# Designing a minibinder against MraZ

This site poses a problem of mixed chemistry: nonpolar side chains on its helices lie beside charged and polar groups on strands and loops. A binder must cover the former without burying the latter unpartnered. The target is the transcriptional regulator MraZ from Acetobacteraceae, and the binder is a 66-residue helical protein. Nothing here is measured; every structure and outcome is a prediction.

Target sequence: MVGRAGGVGGPRRPLSGGRWPGAVVGAATGAMTQFVGTHFGKLDRKGRISVPAPFRAELEASATSHLVFRISHQHPCIEARSRAVFQQMLESVLSLAHFSEDRDDLEAGLIADSSLMRIDGDGRLVLPEEMVEEVGLGEAVAFLGKGDRFEIWDAEKAKAHVAEAKARVREKRLTLAAMPLNTTPRAVP

Starting binder: SVPALRPLLKSITRRLAKKEGGSPDEQSAAVAEFERQIREAREAGKEITSSLLYSIFIDVAFEIMQ

This is the structural model for those sequences.
């Protein structure tokens, strides 16, 4: 998917002195290299898991100590985004509600199932028990990098998902090949 | 209410796809994906609540912005 046509204006910087990806606008909007690859780990009985070393490196480089967790509706996984990325995406959506009580209700509904989680000094996360149960995480888990976010899956379900996603990409390739003229990038009406 | 929420979220889905540079066909595809996930949830036996509609909507919206 191609990135956004441009910034929507307004600073998206953190409130205080930290350095966030948003402070480097070009790199932050591209955020394609933040979280990459599939990494396996173990979830202990207290719900703790170590963030993979490459992901820790990305978080340290961006001075990120907090993540917003959401359970995916579509997949049995927990999605993790930086607070800055989550807020930026949420503002983009909310700007389209236009005004008033619909906007307030929409915002409340969109964040109702979100949790703010802290990464500890050892690079570990404590996953809420209810999320672990709802997603069906066992001891073996996988972190799937998705660019500006990562996902936490049961390891076996992640392997099946990756294999299935590769198959779906091949199938959609045939569909895209049937629509060559409609894929002109950024055509302005 | 759930009856009013679905068309609102559908409208916002289309407008988000347009804002992100989607063609009319891509805008329609985004709406179709939103509706498809609702149908999939119903086929899986899930009740279509406001909470589920919000959850589906934000999954689709964040994919549009990726």
């Amino acid at each position: 998917m191609v990135g956004r046509a441009g910034g929507v204006g307004g600073p998206r910087r953190p409130l205080s002195g930290g350095r966030w990806p948003g402070a480097v606008v070009g790199a932050a909007t591209g955020a394609m290299t933040q979280f990459v690859g599939t990494h396996f780990g173990k979830l202990d009985r207290k719900g703790r898991i170590s963030v993979p070393a490459p992901f820790r490196a990305e978080l340290e480089a961006s001075a990120t100590s907090h993540l917003v967790f959401r359970i995916s509706h579509q997949h049995p996984c927990i999605e993790a985004r930086s607070r800055a990325v989550f807020q930026q995406m949420l503002e983009s959506v909310l700007s389209l509600a236009h005004f008033s009580e619909d906007r307030d209700d929409l915002e409340a509904g969109l964040i109702a199932d979100s949790s703010l989680m802290r990464i500890d000094g050892d690079g570990r996360l404590v996953l809420p028990e209810e999320m672990v149960e709802e997603v069906g995480l066992g001891e073996a888990v996988a972190f799937l990098g998705k660019g500006d976010r990562f996902e936490i899956w049961d390891a076996e379900k992640a392997k099946a998902h990756v294999a299935e996603a590769k198959a779906r990409v091949r199938e959609k390739r045939l569909t895209l090949a049937a629509m060559p003229l409609n894929t002109t990038p950024r055509a302005v009406p | 209410s759930v009856p009013a929420l679905r068309p609102l979220l559908k409208s916002i889905t289309r407008r988000l796809a347009k804002k992100e540079g989607g063609s009319p066909d891509e805008q329609s595809a985004a709406v179709a994906e939103f509706e498809r996930q609702i149908r999939e949830a119903r086929e899986a036996g899930k009740e279509i609540t406001s909470s589920l509609l919000y959850s589906i909507f934000i999954d689709v919206a964040f994919e549009i912005m990726q």

Substitutions always refer to the binder. Each trial modifies the current lead, initially the starting design.

## 1. F57→Y

There is reason to expect that F57→Y makes binding much weaker. F57, on the binder's third helix, rests against target V93 and L110, and the variant has no reliable pose. Those nonpolar neighbours plausibly offer the added hydroxyl no partner. The lead stands.

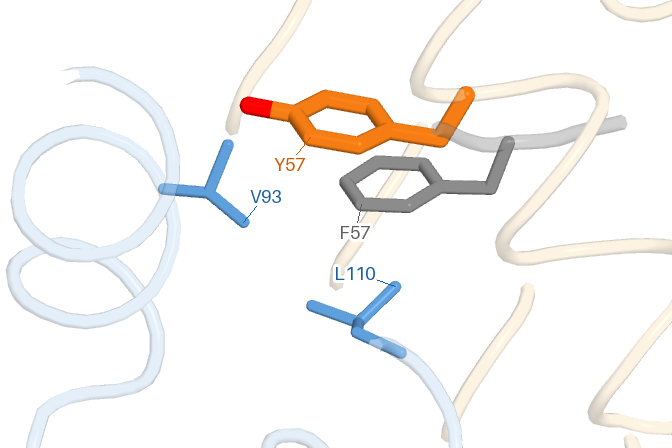
F57→Y overlaid on the lead's pose near V93 and L110, with the old side chain gray, the new one orange and target residues blue. Only one of the repeated predictions is pictured each time, with dashes for its possible hydrogen bonds; the description keeps to bonds found in a majority of the models.

## 2. K18→E/K46→E

Judged against the current lead, K18→E/K46→E has a looser predicted hold and is dropped. K18, on the first helix, has no lasting target contact, while loop residue K46 only grazes target H73. The variant cannot be placed confidently. Reversing both charges may disturb the overall electrostatics, but these sparse contacts explain little.

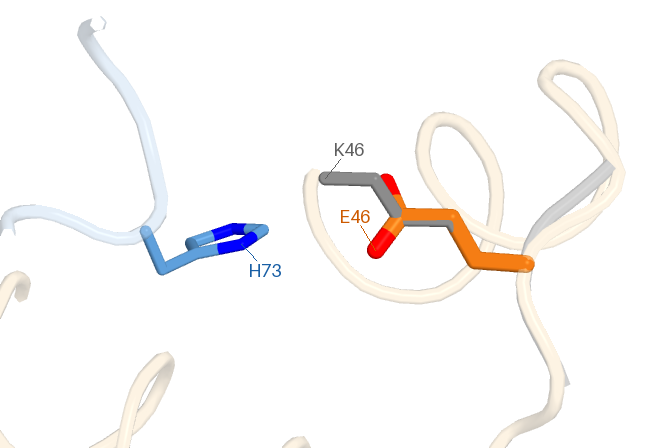
K46→E overlaid on the lead's pose beside target H73.

## 3. P24→E/Y54→F

The predicted verdict on P24→E/Y54→F is roughly steady binding, so the lead stays. Position 24, on the second helix, makes no stable contact either way. The pose shifts, and F54 keeps the tyrosine's contacts with target L106 and G109 but loses L110. The hydroxyl appears dispensable.

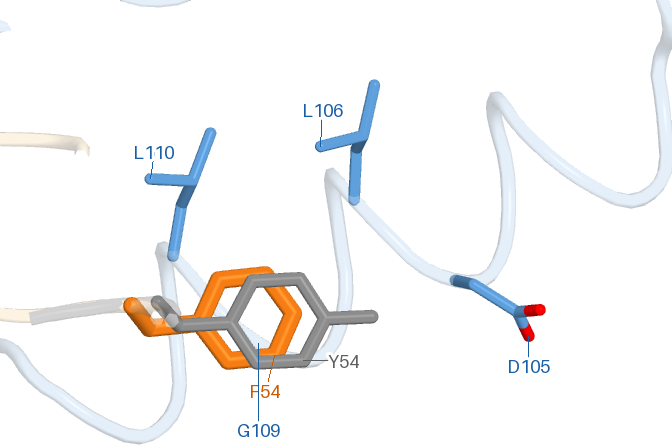
Y54→F with target D105, L106, G109 and L110.

## 4. I58→F

I58→F likely binds far more tightly and becomes the current lead. Isoleucine on the third helix touches target R70 and L110; phenylalanine also reaches R81, F86 and M89. As the pose shifts, binder L8 meets target L106, F62 meets V85, and S55 hydrogen-bonds to R70, which loses its salt bridge with binder D59. The gain may come from the ring's reach, the repositioning, or both.

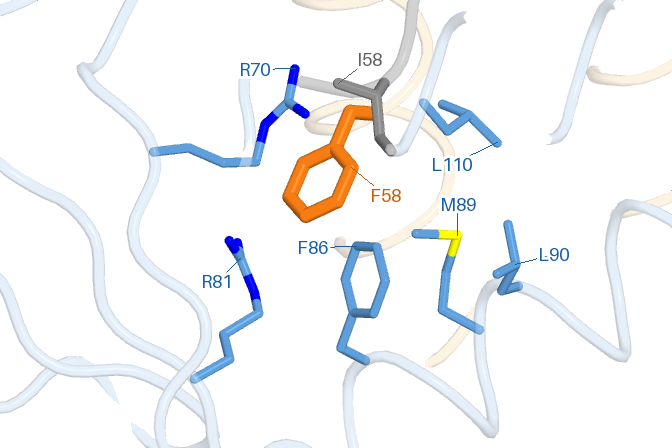
I58→F among target R70, R81, F86, M89, L90 and L110.

## 5. K46→F/L52→F

K46→F/L52→F leaves a much weaker binder by prediction and is discarded. In the lead, K46 hydrogen-bonds to the backbone of target H73, and L52 lies against that histidine. No dependable pose emerges for the variant. Losing lysine's donor group or crowding H73 with rings could be responsible.

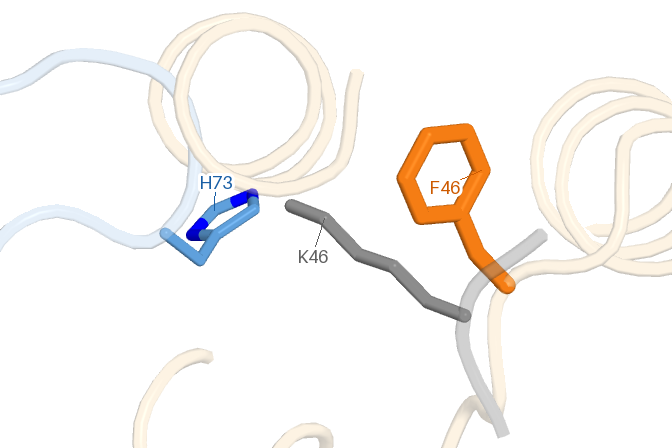
K46→F overlaid on the lead's pose near target H73.

## 6. Y54→H/M65→S

With Y54→H/M65→S applied, predicted binding is greatly reduced, and the lead stays. Histidine retains target G109 and L110 but loses tyrosine's contact with L106 and its hydrogen bond to the D105 backbone. M65 lies along target Q88, M89 and S92, whereas serine only brushes M89. The pose shifts, separating binder L8 from L106 and S55 from R70. Both smaller, more polar replacements probably cover the target less well.

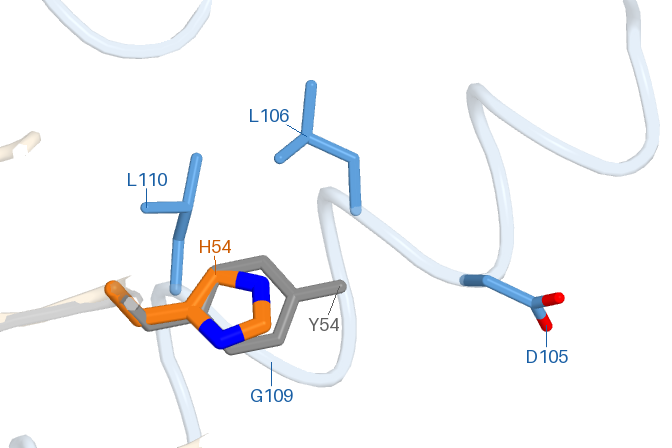
Y54→H with target D105, L106, G109 and L110.

## 7. S51→R/S55→E

We can expect S51→R/S55→E to weaken binding greatly, so it is dropped. These third-helix serines hydrogen-bond to target D113 and R70, respectively. Opposite charges might seem natural replacements, yet R51 finds no steady partner, and E55, still touching target H73, lands near the like-charged D113. Binder F58 also loses target R81. Short, neutral side chains seem to fit this geometry better.

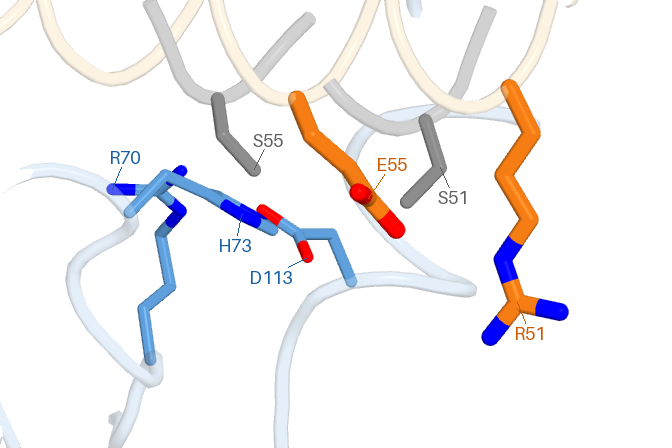
S51→R/S55→E with target R70, H73 and D113.

## 8. I56→R/F62→D

Against the current lead, the modelled grip of I56→R/F62→D is looser, and it is set aside. Position 56 touches target H73 either way. F62 covers target R81, V85 and M89; aspartate keeps M89 and forms salt bridges with R81 and R149, but gives up V85 and approaches the negative E79. The pose shifts, and binder Q37 and K46 lose their hydrogen bonds to H73. The salt bridges apparently do not repay these losses.

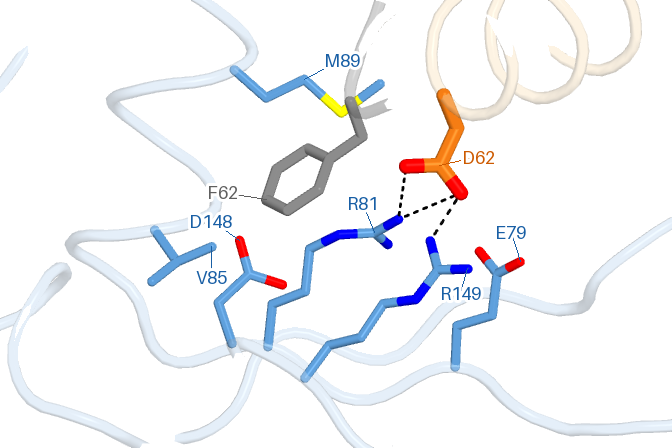
F62→D with target E79, R81, V85, M89, D148 and R149.

## 9. Y54→F/F62→Y

The computed verdict on Y54→F/F62→Y is improved binding, making it the current lead. F54 gives up the hydrogen bond to target D105 but keeps L106, G109 and L110. Y62 preserves phenylalanine's contacts, reaches target R149 and hydrogen-bonds to D148. Elsewhere, binder I12 gains L106, while S55 loses its bond to R70. Since Y54→F looked neutral in trial 3, Y62 is the likelier contributor, though neither substitution is tested alone.

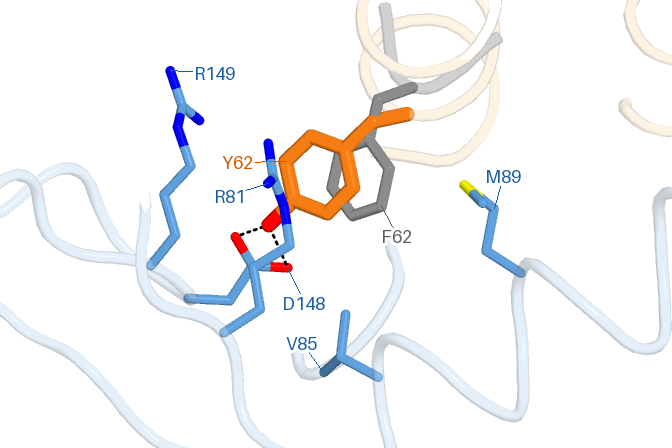
F62→Y with target R81, V85, M89, D148 and R149.

## 10. L16→R/G21→Y

L16→R/G21→Y probably binds far more loosely than the current lead, which stays. L16, on the first helix, sits against target L96; loop residue G21 makes no persistent contact. The variant's placement is uncertain. Arginine may spoil a leucine-to-leucine contact, or tyrosine may restrict a loop that needs glycine's flexibility.

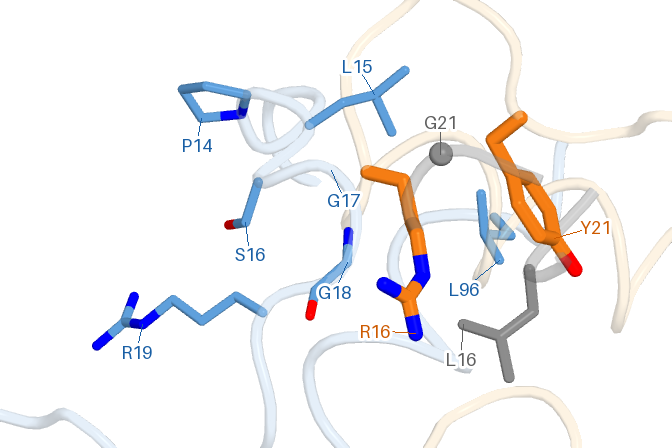
L16→R/G21→Y overlaid on the lead's pose, with target L96 and the stretch from P14 to R19.

## 11. K19→V/E20→L

K19→V/E20→L gives a much weaker predicted binder and is not kept. Near the end of the first helix, K19 hydrogen-bonds to target S95, while E20 has no regular partner on the target. The variant yields no trustworthy pose. Valine cannot supply lysine's bond, and leucine may add exposed nonpolar surface.

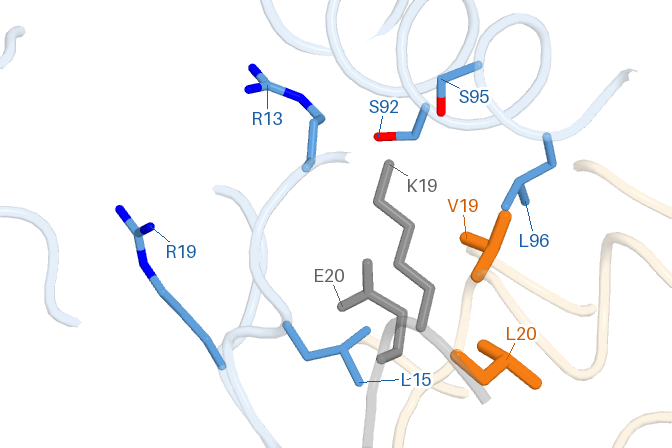
K19→V/E20→L overlaid on the lead's pose, with target R13, L15, R19, S92, S95 and L96.

## 12. D59→H

With D59→H applied, binding is presumably about maintained, and the lead is unchanged. D59 hydrogen-bonds to target H73 but sits near the like-charged E79. Histidine gives up that bond, removes the repulsion and touches H73 and Q74, while binder Q37 and L52 lose packing against H73. Gains and losses may cancel.

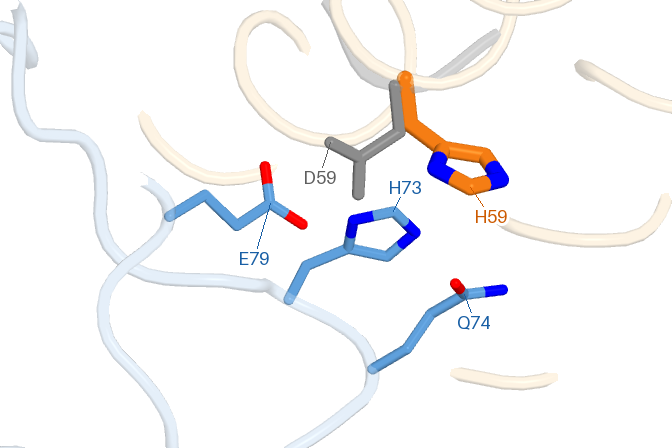
D59→H with target H73, Q74 and E79.

## 13. L52→F/F57→L

There is reason to expect weaker binding from L52→F/F57→L, so the lead stays. F52 touches target H73 as leucine does. L57 keeps target L110 but no longer reaches V93. Binder A61 gains M89, but L8 loses L106 and Y62 loses R149. Together with trial 1, this suggests that position 57 suits a large, wholly nonpolar ring, although F52 may share the blame.

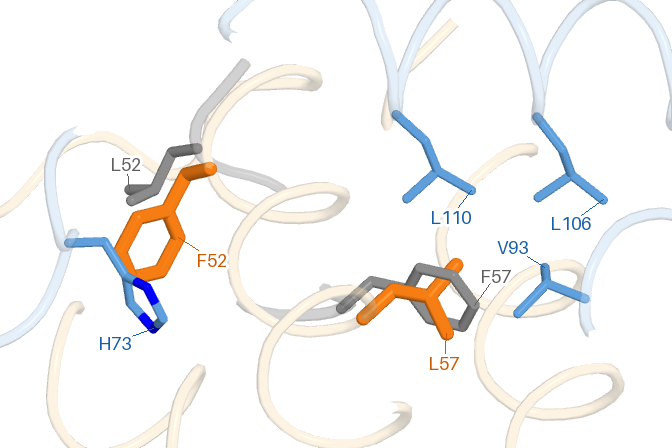
L52→F/F57→L with target H73, V93, L106 and L110.

## 14. S50→E/F58→I

Judged against the current lead, S50→E/F58→I has a firmer predicted hold and takes its place. Position 50, on the third helix, has no steady contact before or after. The restored I58 keeps target R70, M89 and L110 but loses R81 and F86. Binder S55 regains its bond to R70, while Y62 loses D148 and R149.

The contacts do not readily explain this improvement, especially after trial 4. The preferred size at 58 may depend on the rings at 54 and 62, or E50 may act indirectly; their effects cannot be separated.

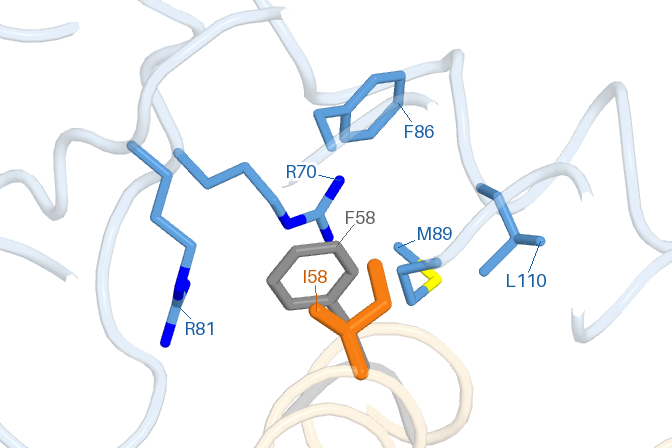
F58→I among target R70, R81, F86, M89 and L110.

## 15. L8→I/K19→P

The predicted verdict on L8→I/K19→P is much worse binding, and the lead stands. L8 rests against target D102 and L106, and K19 bonds to target S95. The variant has no convincing pose. Proline cannot make that bond and tends to break helices, while isoleucine's branching may also alter the first helix's fit.

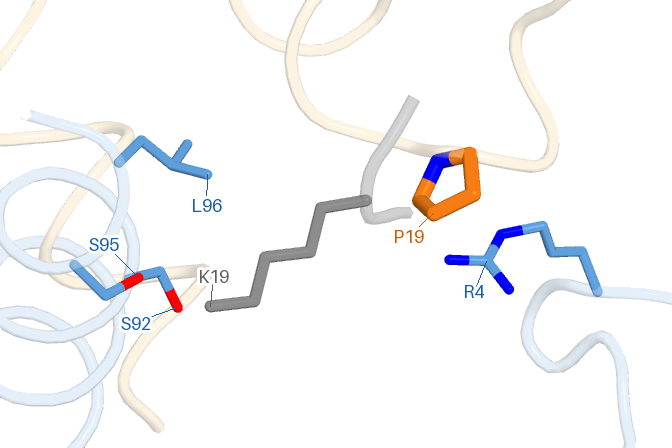
K19→P overlaid on the lead's pose, with target R4, S92, S95 and L96.

## 16. R15→Q/A61→I

R15→Q/A61→I likely binds on par with the current lead and is not adopted. R15 touches target L96 and H98, hydrogen-bonding to H98 and the L96 backbone; glutamine keeps only the packing against L96. A61 scarcely reaches target M89, whereas isoleucine meets both M89 and V93. Added nonpolar contact may offset the lost hydrogen bonds.

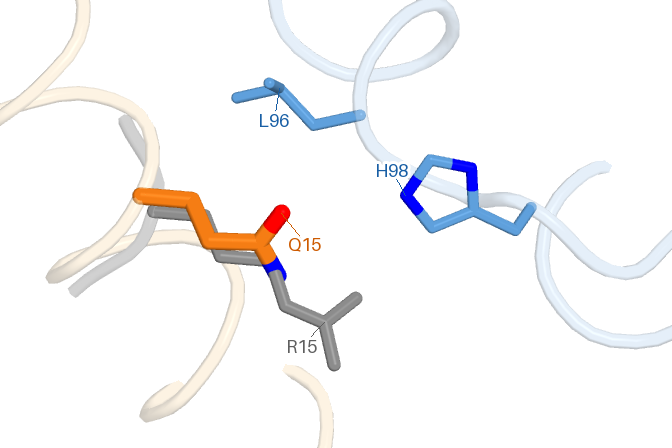
R15→Q with target L96 and H98.

## What the predictions favor

The best design overall comes from trial 14 and carries S50→E/Y54→F/F62→Y, with position 58 back at isoleucine. It is predicted to bind far better than the start, with a confidently modelled interface.

Final binder: SVPALRPLLKSITRRLAKKEGGSPDEQSAAVAEFERQIREAREAGKEITESLLFSIFIDVAYEIMQ

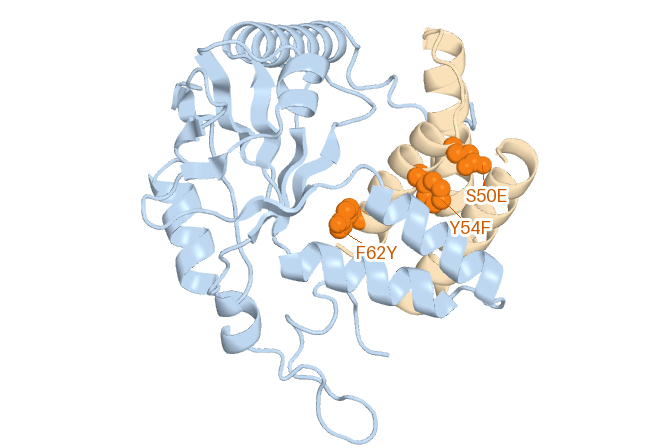
The final complex, with the target pale blue, the binder pale orange and side chains that differ from the start as orange spheres.

The predictions favor a nonpolar face on the binder's third helix: an aromatic ring at 54 over target L106, G109 and L110, phenylalanine at 57 against V93 and L110, and methionine at 65 along M89. Position 58 suits isoleucine or phenylalanine, depending on context, and 62 suits a ring over target R81, V85 and M89. On the first helix, nonpolar L8, I12 and L16 cover target L106 and L96.

Around this core, the models favor serines at 51 and 55 for target D113 and R70, and lysines at 19 and 46 for target S95 and the H73 backbone. Positions 15, 59 and 61 appear more tolerant.

The clearest thing to avoid is a hydroxyl at 57. Paired substitutions also caution against charges at 16, 51, 55 or 62, smaller polar residues at 54 or 65, added rings around target H73, and proline in the first helix at 19.